Substitutions in a minibinder against a phage tail terminator family protein

The target is a phage tail terminator family protein from Apilactobacillus, or possibly one domain of it: MLLELINSKLVDIFGENITIYRENVKAGFEEPAFFVPSSSIKSKPLLNKVYNIVYSCQVIYFPRPDHVNDDIESTELDLTFNFLDLKDYTVHNREFTKSDDALVFTFDIYGWVNPNKEGTKMKNLAN

The starting binder is a helical minibinder of 70 residues: DEERLEALADALVEYPDDSEVRSNALAEMALVLYKMYREEGGPGMSLGEYLNKNMRELIEEARRRRRRRQ

Structure prediction before any mutation:
């Protein structure tokens, strides 16, 4: 699942002690923390029976309360230089937006699929 | 803020199988709630507790509103 790949990448970049909140986690946590909502899926038909799959992903960062601007800037730089791939998937269309005192990071993961039967291997759909 | 949160929760309940609606509604709810959390000065609970509590309540109210429409 892409969410697990995203979590693993964030741990690789920021260390095992970061907090990652997901919609179904029961926890008290404090800033700084990442929130990773579910990704959205879009499909675009190509030639014949092949479809392009775009996973649109969001990662929201709630910064340290005492160093908001510096923490956002540092985190954006770390993501820019290190959030380049998720396992075998290349990260595309990376964008950063500041929403109040939170950093919103969006990106796309591309795949394709032949709507299909047995014998067709789906590289970028193995989450 | 409260009106927007209600609309986002209504969208989650009305379109549970739409991945784009779900992703965008959850993200925006979290951002709005985070803003409210900071404005209240961290109202005696952690950010995680605040988000979990308020999202559950908003979704439960949205489910009740949907049932009343039918």
């Amino acid at each position: 699942m892409l969410l697990e790949l995203i979590n693993s990448k964030l741990v690789d970049i920021f260390g095992e002690n970061i907090t990652i909140y997901r919609e179904n986690v029961k926890a008290g946590f404090e800033e700084p923390a990442f929130f990773v909502p579910s990704s959205s899926i879009k499909s675009k038909p190509l030639l014949n029976k092949v479809y392009n799959i775009v996973y649109s992903c969001q990662v929201i960062y709630f910064p340290r309360p005492d160093h908001v601007n510096d923490d956002i800037e540092s985190t954006e730089l770390d993501l820019t230089f290190n959030f380049l791939d998720l396992k075998d998937y290349t990260v595309h269309n990376r964008e950063f937006t500041k929403s109040d005192d939170a950093l919103v990071f969006t990106f796309d993961i591309y795949g394709w699929v032949n709507p299909n039967k047995e014998g067709t291997k789906m590289k970028n759909l193995a989450n | 803020d409260e009106e927007r949160l209600e609309a986002l929760a209504d969208a989650l309940v009305e379109y549970p199988d739409d991945s784009e609606v779900r992703s965008n509604a959850l993200a925006e709810m979290a951002l709005v709630l985070y803003k409210m959390y900071r404005e209240e000065g961290g109202p005696g609970m952690s950010l995680g507790e605040y988000l979990n509590k308020n999202m559950r309540e908003l979704i439960e109210e949205a489910r009740r509103r949907r049932r009343r429409r039918q």

The site is a set of target strands and the loops around them. Binder helix 2 lies along the strands, hydrogen bonding to the backbone of target Ser38 and Ile41, covering target Phe35, Ile60, Phe62 and Val104, and reaching an acidic loop at target Asp100 and Asp101. The start of binder helix 3 and the loop before it meet the target loop around Phe29. All structures and binding outcomes here are computed predictions, and none comes from an experiment.

The first mutant, M55V, has greatly reduced predicted binding compared with the starting design. Binder Met55, in helix 3, only grazes target Tyr21, yet with valine there the complex cannot be modelled reliably. So light a contact does not explain the loss. Valine is shorter and branches close to the backbone, so it may support the helix or its packing less well.

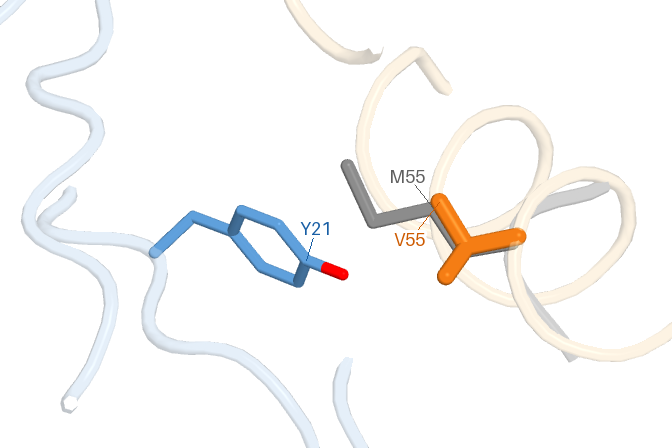
M55V beside target Tyr21, with the old side chain in gray, the new one in orange and the target in blue. Dashes in these pictures mark polar contacts in a single prediction; the discussion ignores those that don't recur across predictions.

S46T+N52D improves predicted binding and becomes the running best. In the loop before helix 3, binder Thr46 keeps the hydrogen bond that serine makes to the backbone of target Phe29 and adds packing against target Gly28 and Glu30. In helix 3, binder Asp52 gives up the asparagine's hydrogen bond to the backbone of target Val25 and just brushes target Tyr21. Threonine's extra methyl group is a plausible source of the gain, but the substitutions arrive together, so neither can be credited alone.

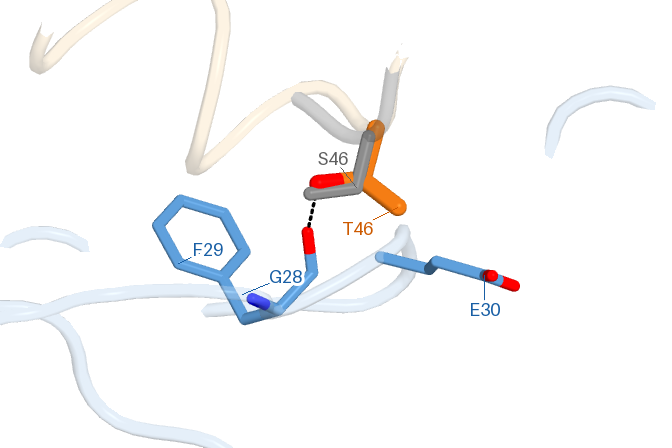
S46T with target Gly28, Phe29 and Glu30.

With Y34I, predicted binding is sharply reduced. Binder Tyr34, in helix 2, rests against target Phe62, Asp101 and Ala102 and hydrogen bonds to the backbone of that aspartate. The isoleucine mutant has no dependable placement on the target, perhaps because it offers neither the ring's reach nor a polar tip.

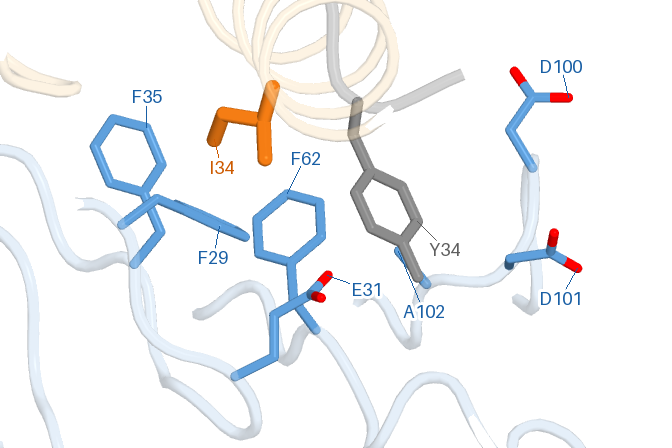
Y34I among target residues including Phe35, Phe62, Asp101 and Ala102.

Y34N, at the same position, reduces predicted binding. Binder Asn34 still touches target Phe62 and finds a hydrogen bond to the backbone of target Asp100, but the tyrosine's contacts with target Asp101 and Ala102 are gone. Binder Arg38 trades its salt bridge with target Asp101 for a hydrogen bond to the backbone of target Pro63, binder Leu31 leaves target Ser99, and binder Leu51 meets target Phe29. A small polar side chain seems to do only part of tyrosine's job.

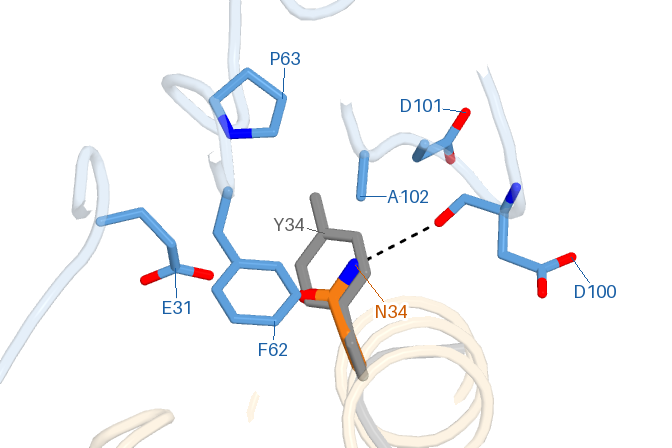
Y34N with target Phe62, Pro63, Asp100, Asp101 and Ala102.

Predicted binding is also reduced by L47V. At the start of helix 3, binder Leu47 sits against target Phe29, Glu31 and Phe62. Valine keeps the first two and picks up target Glu30, but no longer reaches Phe62. Binder Tyr34 gains contact with target Glu31 while losing its hydrogen bond to the backbone of target Asp101, and binder Leu51 comes off target Tyr21. Leucine's length probably matters for spanning the two aromatic rings.

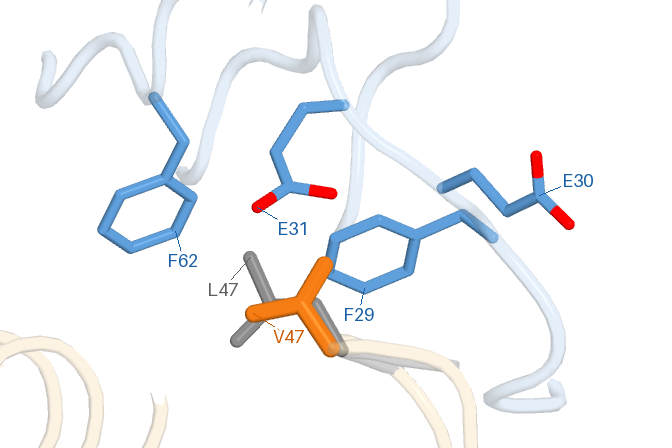
L47V with target Phe29, Glu30, Glu31 and Phe62.

The M55W mutant shows improved predicted binding, so the running best is now S46T+N52D+M55W. Neither methionine nor tryptophan holds a consistent target contact here. The differences lie elsewhere: binder Leu51 and Asp52 settle against target Phe29 and Ala27 respectively, while binder Asn24 loses its hydrogen bond to target Gln58. Taken with the valine result, this suggests that bulk at position 55 helps indirectly, perhaps by setting how helix 3 lies against the target loop.

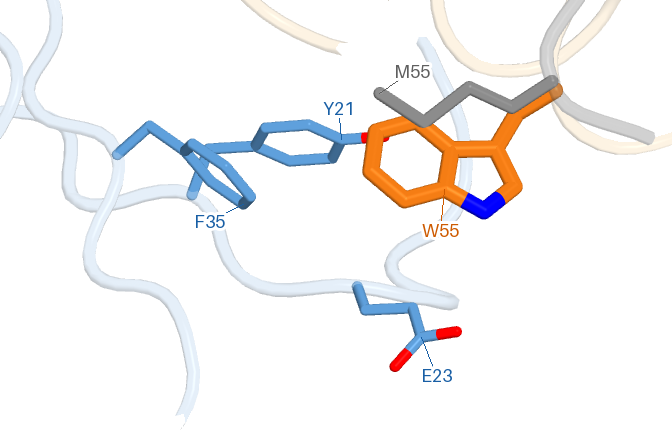
M55W with target Tyr21, Glu23 and Phe35.

R56G leaves predicted binding essentially unchanged and is not carried forward. This helix 3 position has no lasting contact with the target as either arginine or glycine. Binder Glu49 and Asp52 lose their packing with target Ala27, and binder Ser19 gains some with target Ile41. Glycine usually costs a helix stability, but no clear penalty appears here.

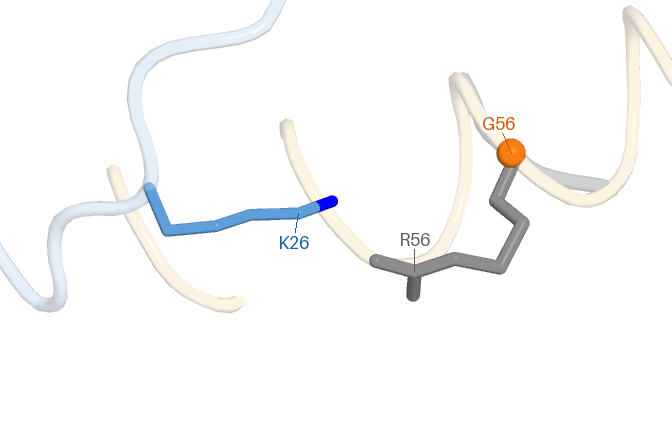
R56G with target Lys26.

A30I reduces predicted binding by a wide margin. Binder Ala30, in the middle of helix 2, lies against target Phe35. Isoleucine keeps that contact and adds target Phe62, and binder Leu26 now touches target Phe35 as well. In helix 3, however, binder Leu51 and Asp52 part from target Tyr21 and Ala27. The larger side chain may act as a wedge, adding local hydrophobic contact at the expense of the overall fit.

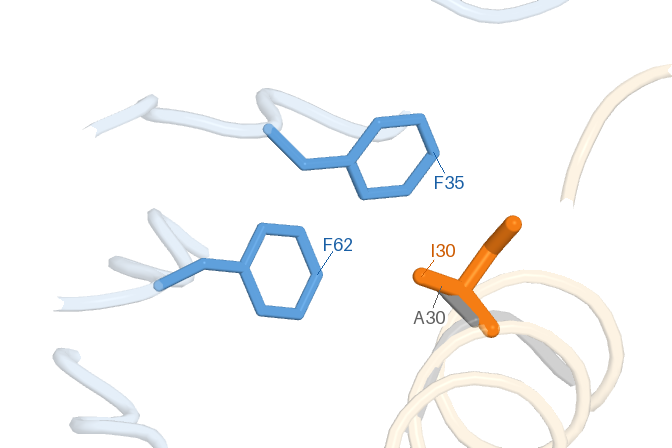
A30I with target Phe35 and Phe62.

For Y34M, predicted binding is strongly reduced, and no trustworthy bound arrangement emerges. Methionine is long and flexible, but it cannot reproduce the tyrosine's flat ring against target Phe62 or its hydrogen bond to the backbone of target Asp101. Both nonpolar replacements fare very poorly, whereas asparagine at least stays docked, which suggests that a polar link to this target loop is an important part of what tyrosine supplies.

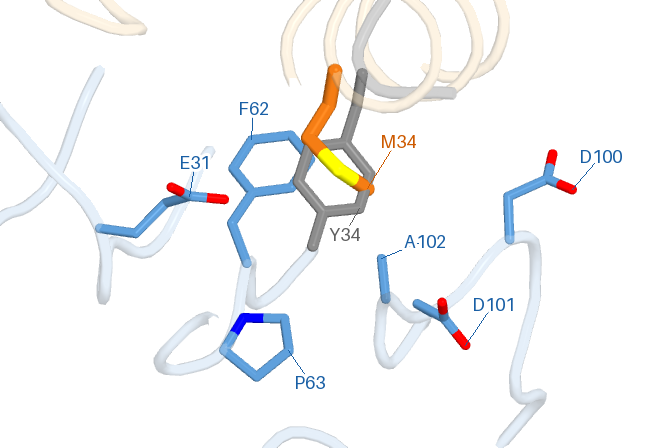
Y34M among target residues including Phe62, Asp100, Asp101 and Ala102.

S19Y gives reduced predicted binding. Near the start of helix 2, binder Ser19 hydrogen bonds to the backbone of target Ile41. Tyrosine loses that bond and makes only glancing contact with target Ser40, Ile41 and Asn127. Both side chains carry a hydroxyl, but tyrosine's is probably held too far out to serve a strand that lies this close.

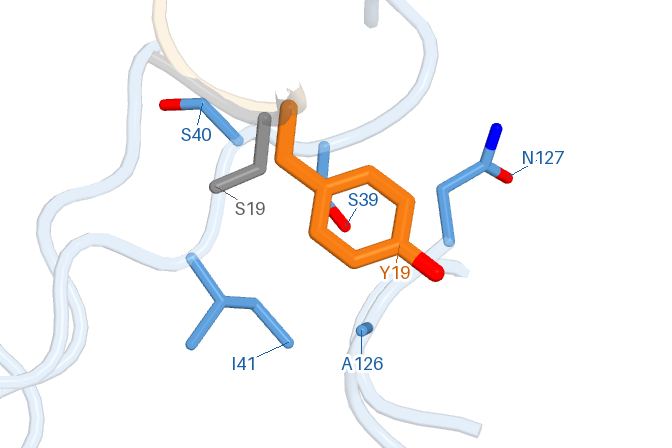
S19Y with target Ser39, Ser40, Ile41, Ala126 and Asn127.

Predicted binding is severely reduced with G48N. Binder Gly48, at the start of helix 3, makes a backbone-to-backbone hydrogen bond with target Phe29, and the asparagine mutant cannot be placed on the target with any confidence. Such a bond requires the two main chains to approach closely, so there is likely little room for a side chain.

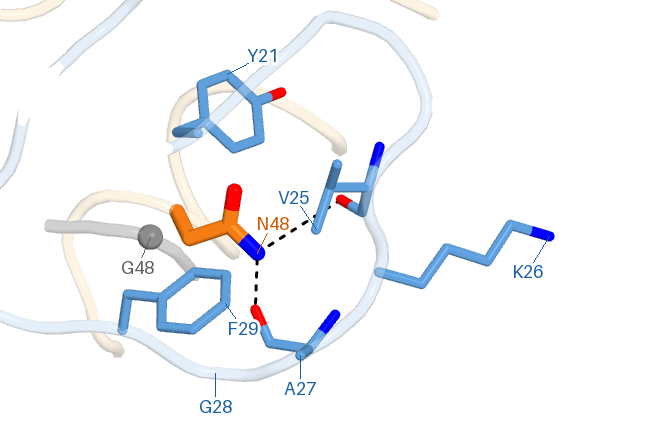
G48N with target Tyr21 and the stretch from Val25 to Phe29.

R22A reduces predicted binding. Binder Arg22, in helix 2, forms a salt bridge with target Glu23, whereas alanine merely skims target Ser39. Packing is also lost between binder Leu31 and target Ser99, and between binder Glu49 and target Ala27. This polar patch appears to suit a side chain with more reach and bonding capacity than a methyl group.

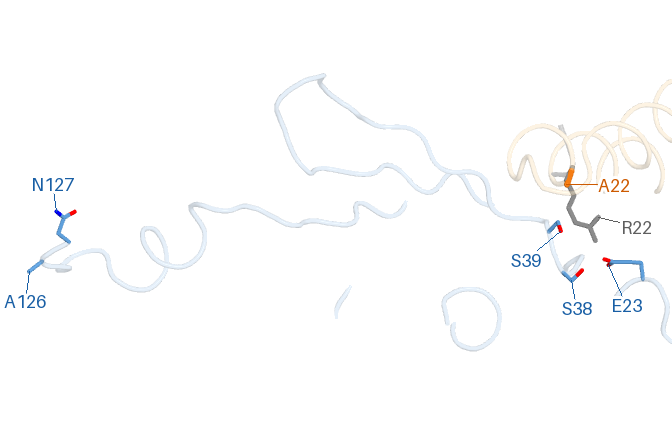
R22A among target residues including Glu23, Ser38 and Ser39.

The charge reversal R38E leaves predicted binding greatly reduced. Binder Arg38, toward the end of helix 2, lies against target Asp101 and forms a salt bridge with it. Glutamate puts a negative charge beside that same aspartate, and binder Asp52 also loses contact with target Ala27. Turning an attraction into a repulsion is the likely cause.

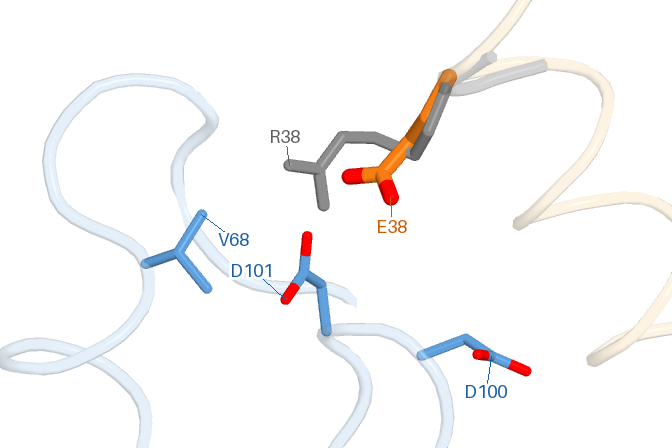
R38E with target Val68, Asp100 and Asp101.

With L26E, predicted binding is greatly improved, and the substitution joins the running best. Binder Leu26, in helix 2, rests against target Glu23 and Pro37. Glutamate instead hydrogen bonds to both the backbone and the side chain of target Ser38, while binder Ala27 takes up packing with target Pro37. Binder Arg22 loses its salt bridge to target Glu23, and binder Arg38 and Glu49 lose packing with target Asp101 and Ala27 respectively. A carboxylate can accept hydrogen bonds from both a backbone amide and a serine hydroxyl, and that match seems to outweigh the losses.

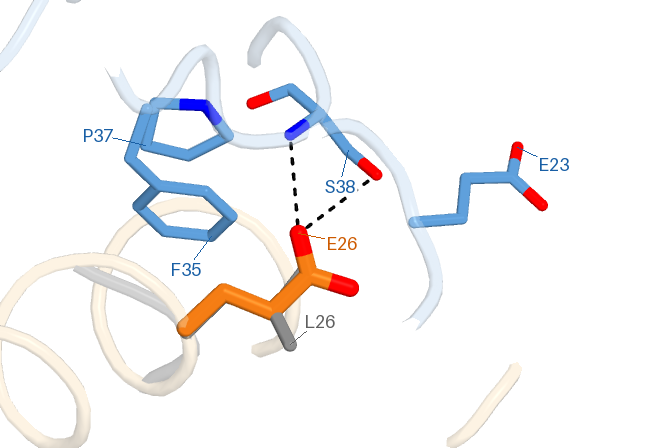
L26E with target Glu23, Phe35, Pro37 and Ser38.

Predicted binding is about the same after A27S, which is not kept. Binder Ser27 preserves the alanine's contact with target Pro37 and adds a hydrogen bond to target Gln58, as does binder Ser23, a turn earlier in helix 2. Polar groups give up bonds to water when they pair at an interface, which may be why these additions bring no clear gain.

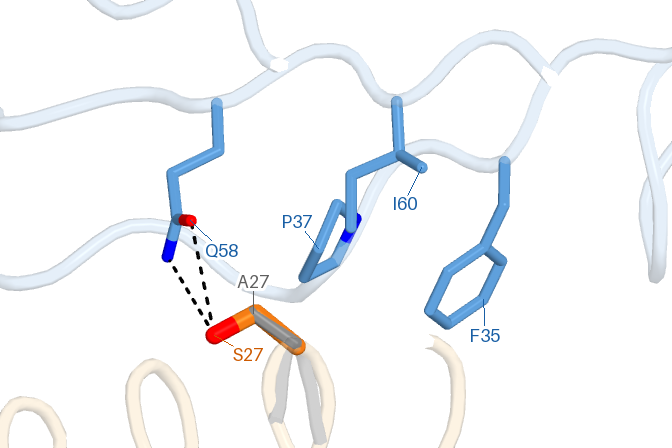
A27S with target Phe35, Pro37, Gln58 and Ile60.

The E20L mutant has reduced predicted binding. Binder Glu20, early in helix 2, hardly reaches target Ser40, and leucine makes fuller contact with it. The neighbouring contacts rearrange: the backbone of binder Asp17 hydrogen bonds to target Ser38, and binder Asp18 packs against target Ile41 and bonds to it backbone to backbone. Meanwhile binder Ser19 loses its own bond to that isoleucine, and binder Ser23 leaves target Ser40. This end of the helix appears to shift into a less favorable fit.

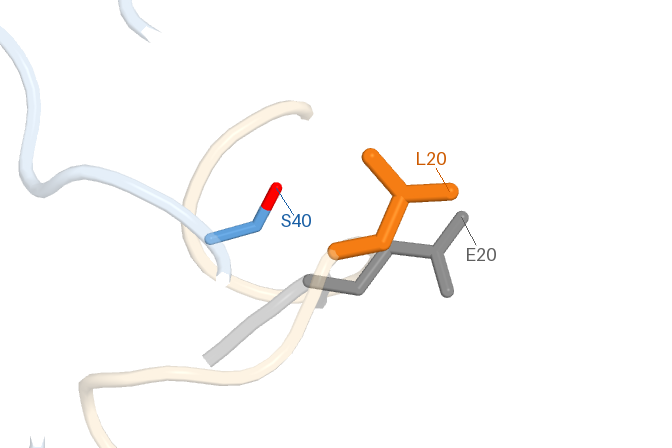
E20L with target Ser40.

K35E makes no appreciable difference to predicted binding, so lysine stays. Binder Lys35, in helix 2, leans on target Asp100, and glutamate keeps that contact despite bringing like charges together. The contrast with R38E may arise because the lysine has no salt bridge to lose.

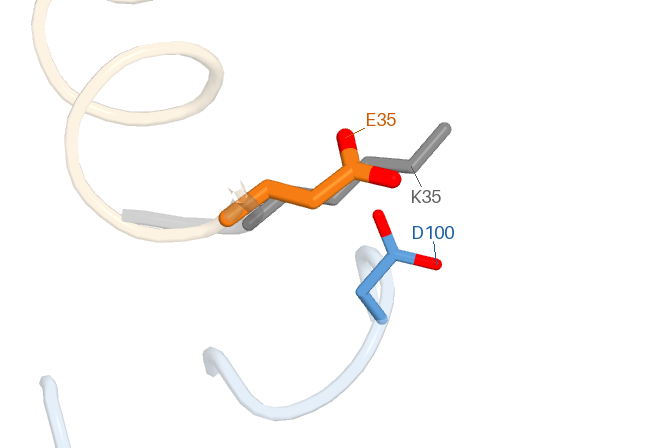
K35E with target Asp100.

With D52E, predicted binding is effectively unchanged, and the running best keeps aspartate. Binder Asp52 makes marginal contact with target Ala27, and the longer glutamate makes similarly faint contact with target Tyr21. The charge is the same and neither side chain engages closely, which fits the neutral outcome.

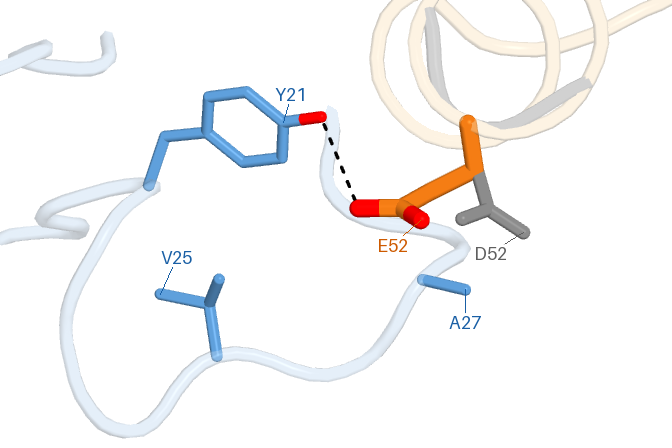
D52E with target Tyr21, Val25 and Ala27.

The best design overall is L26E+S46T+N52D+M55W, with a confidently modelled interface and greatly improved predicted binding over the start: DEERLEALADALVEYPDDSEVRSNAEAEMALVLYKMYREEGGPGMTLGEYLDKNWRELIEEARRRRRRRQ

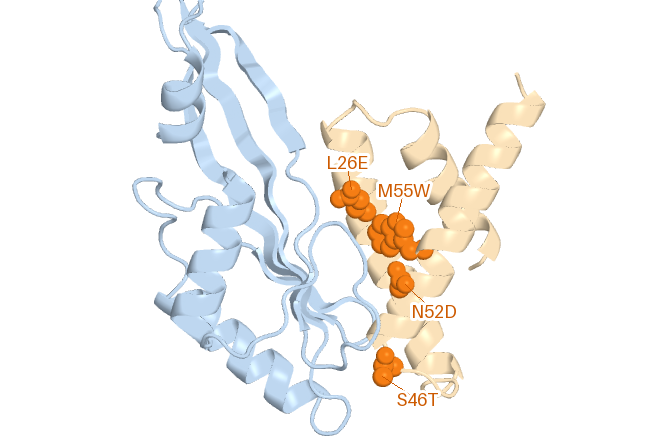
The whole final complex, with the target in pale blue, the binder in pale orange and the side chains that differ from the start as orange spheres.

Along the target's strands, the predictions favor a helix that pairs polar side chains with exposed backbone and fits closely over the hydrophobic patch. Binder Glu26 suits target Ser38, which in the final design also hydrogen bonds with binder Arg22 and Ser23, and the small binder Ser19 suits the backbone of target Ile41. Alanine is favored over isoleucine at binder position 30, against target Phe35, next to where binder Leu31 covers target Ile60 and Val104. Toward the acidic loop, the favored residues are binder Tyr34, with both a ring and a hydrogen bonding tip, and a positively charged Arg38 facing target Asp101.

At the target's Phe29 loop, the predictions favor binder Gly48 for close backbone approach, Leu47 to reach target Phe62, and a bulky Trp55 that seems to act indirectly. Binder Thr46 and Asp52 are favored as a pair. They disfavor the larger side chains tried at binder positions 19, 30 and 48, the shorter ones at 22, 47 and 55, leucine at 20, a negative charge at 38 and every replacement tried for Tyr34. Binder positions 27, 35 and 56 tolerate the substitutions tried, and position 52 accepts either acidic residue.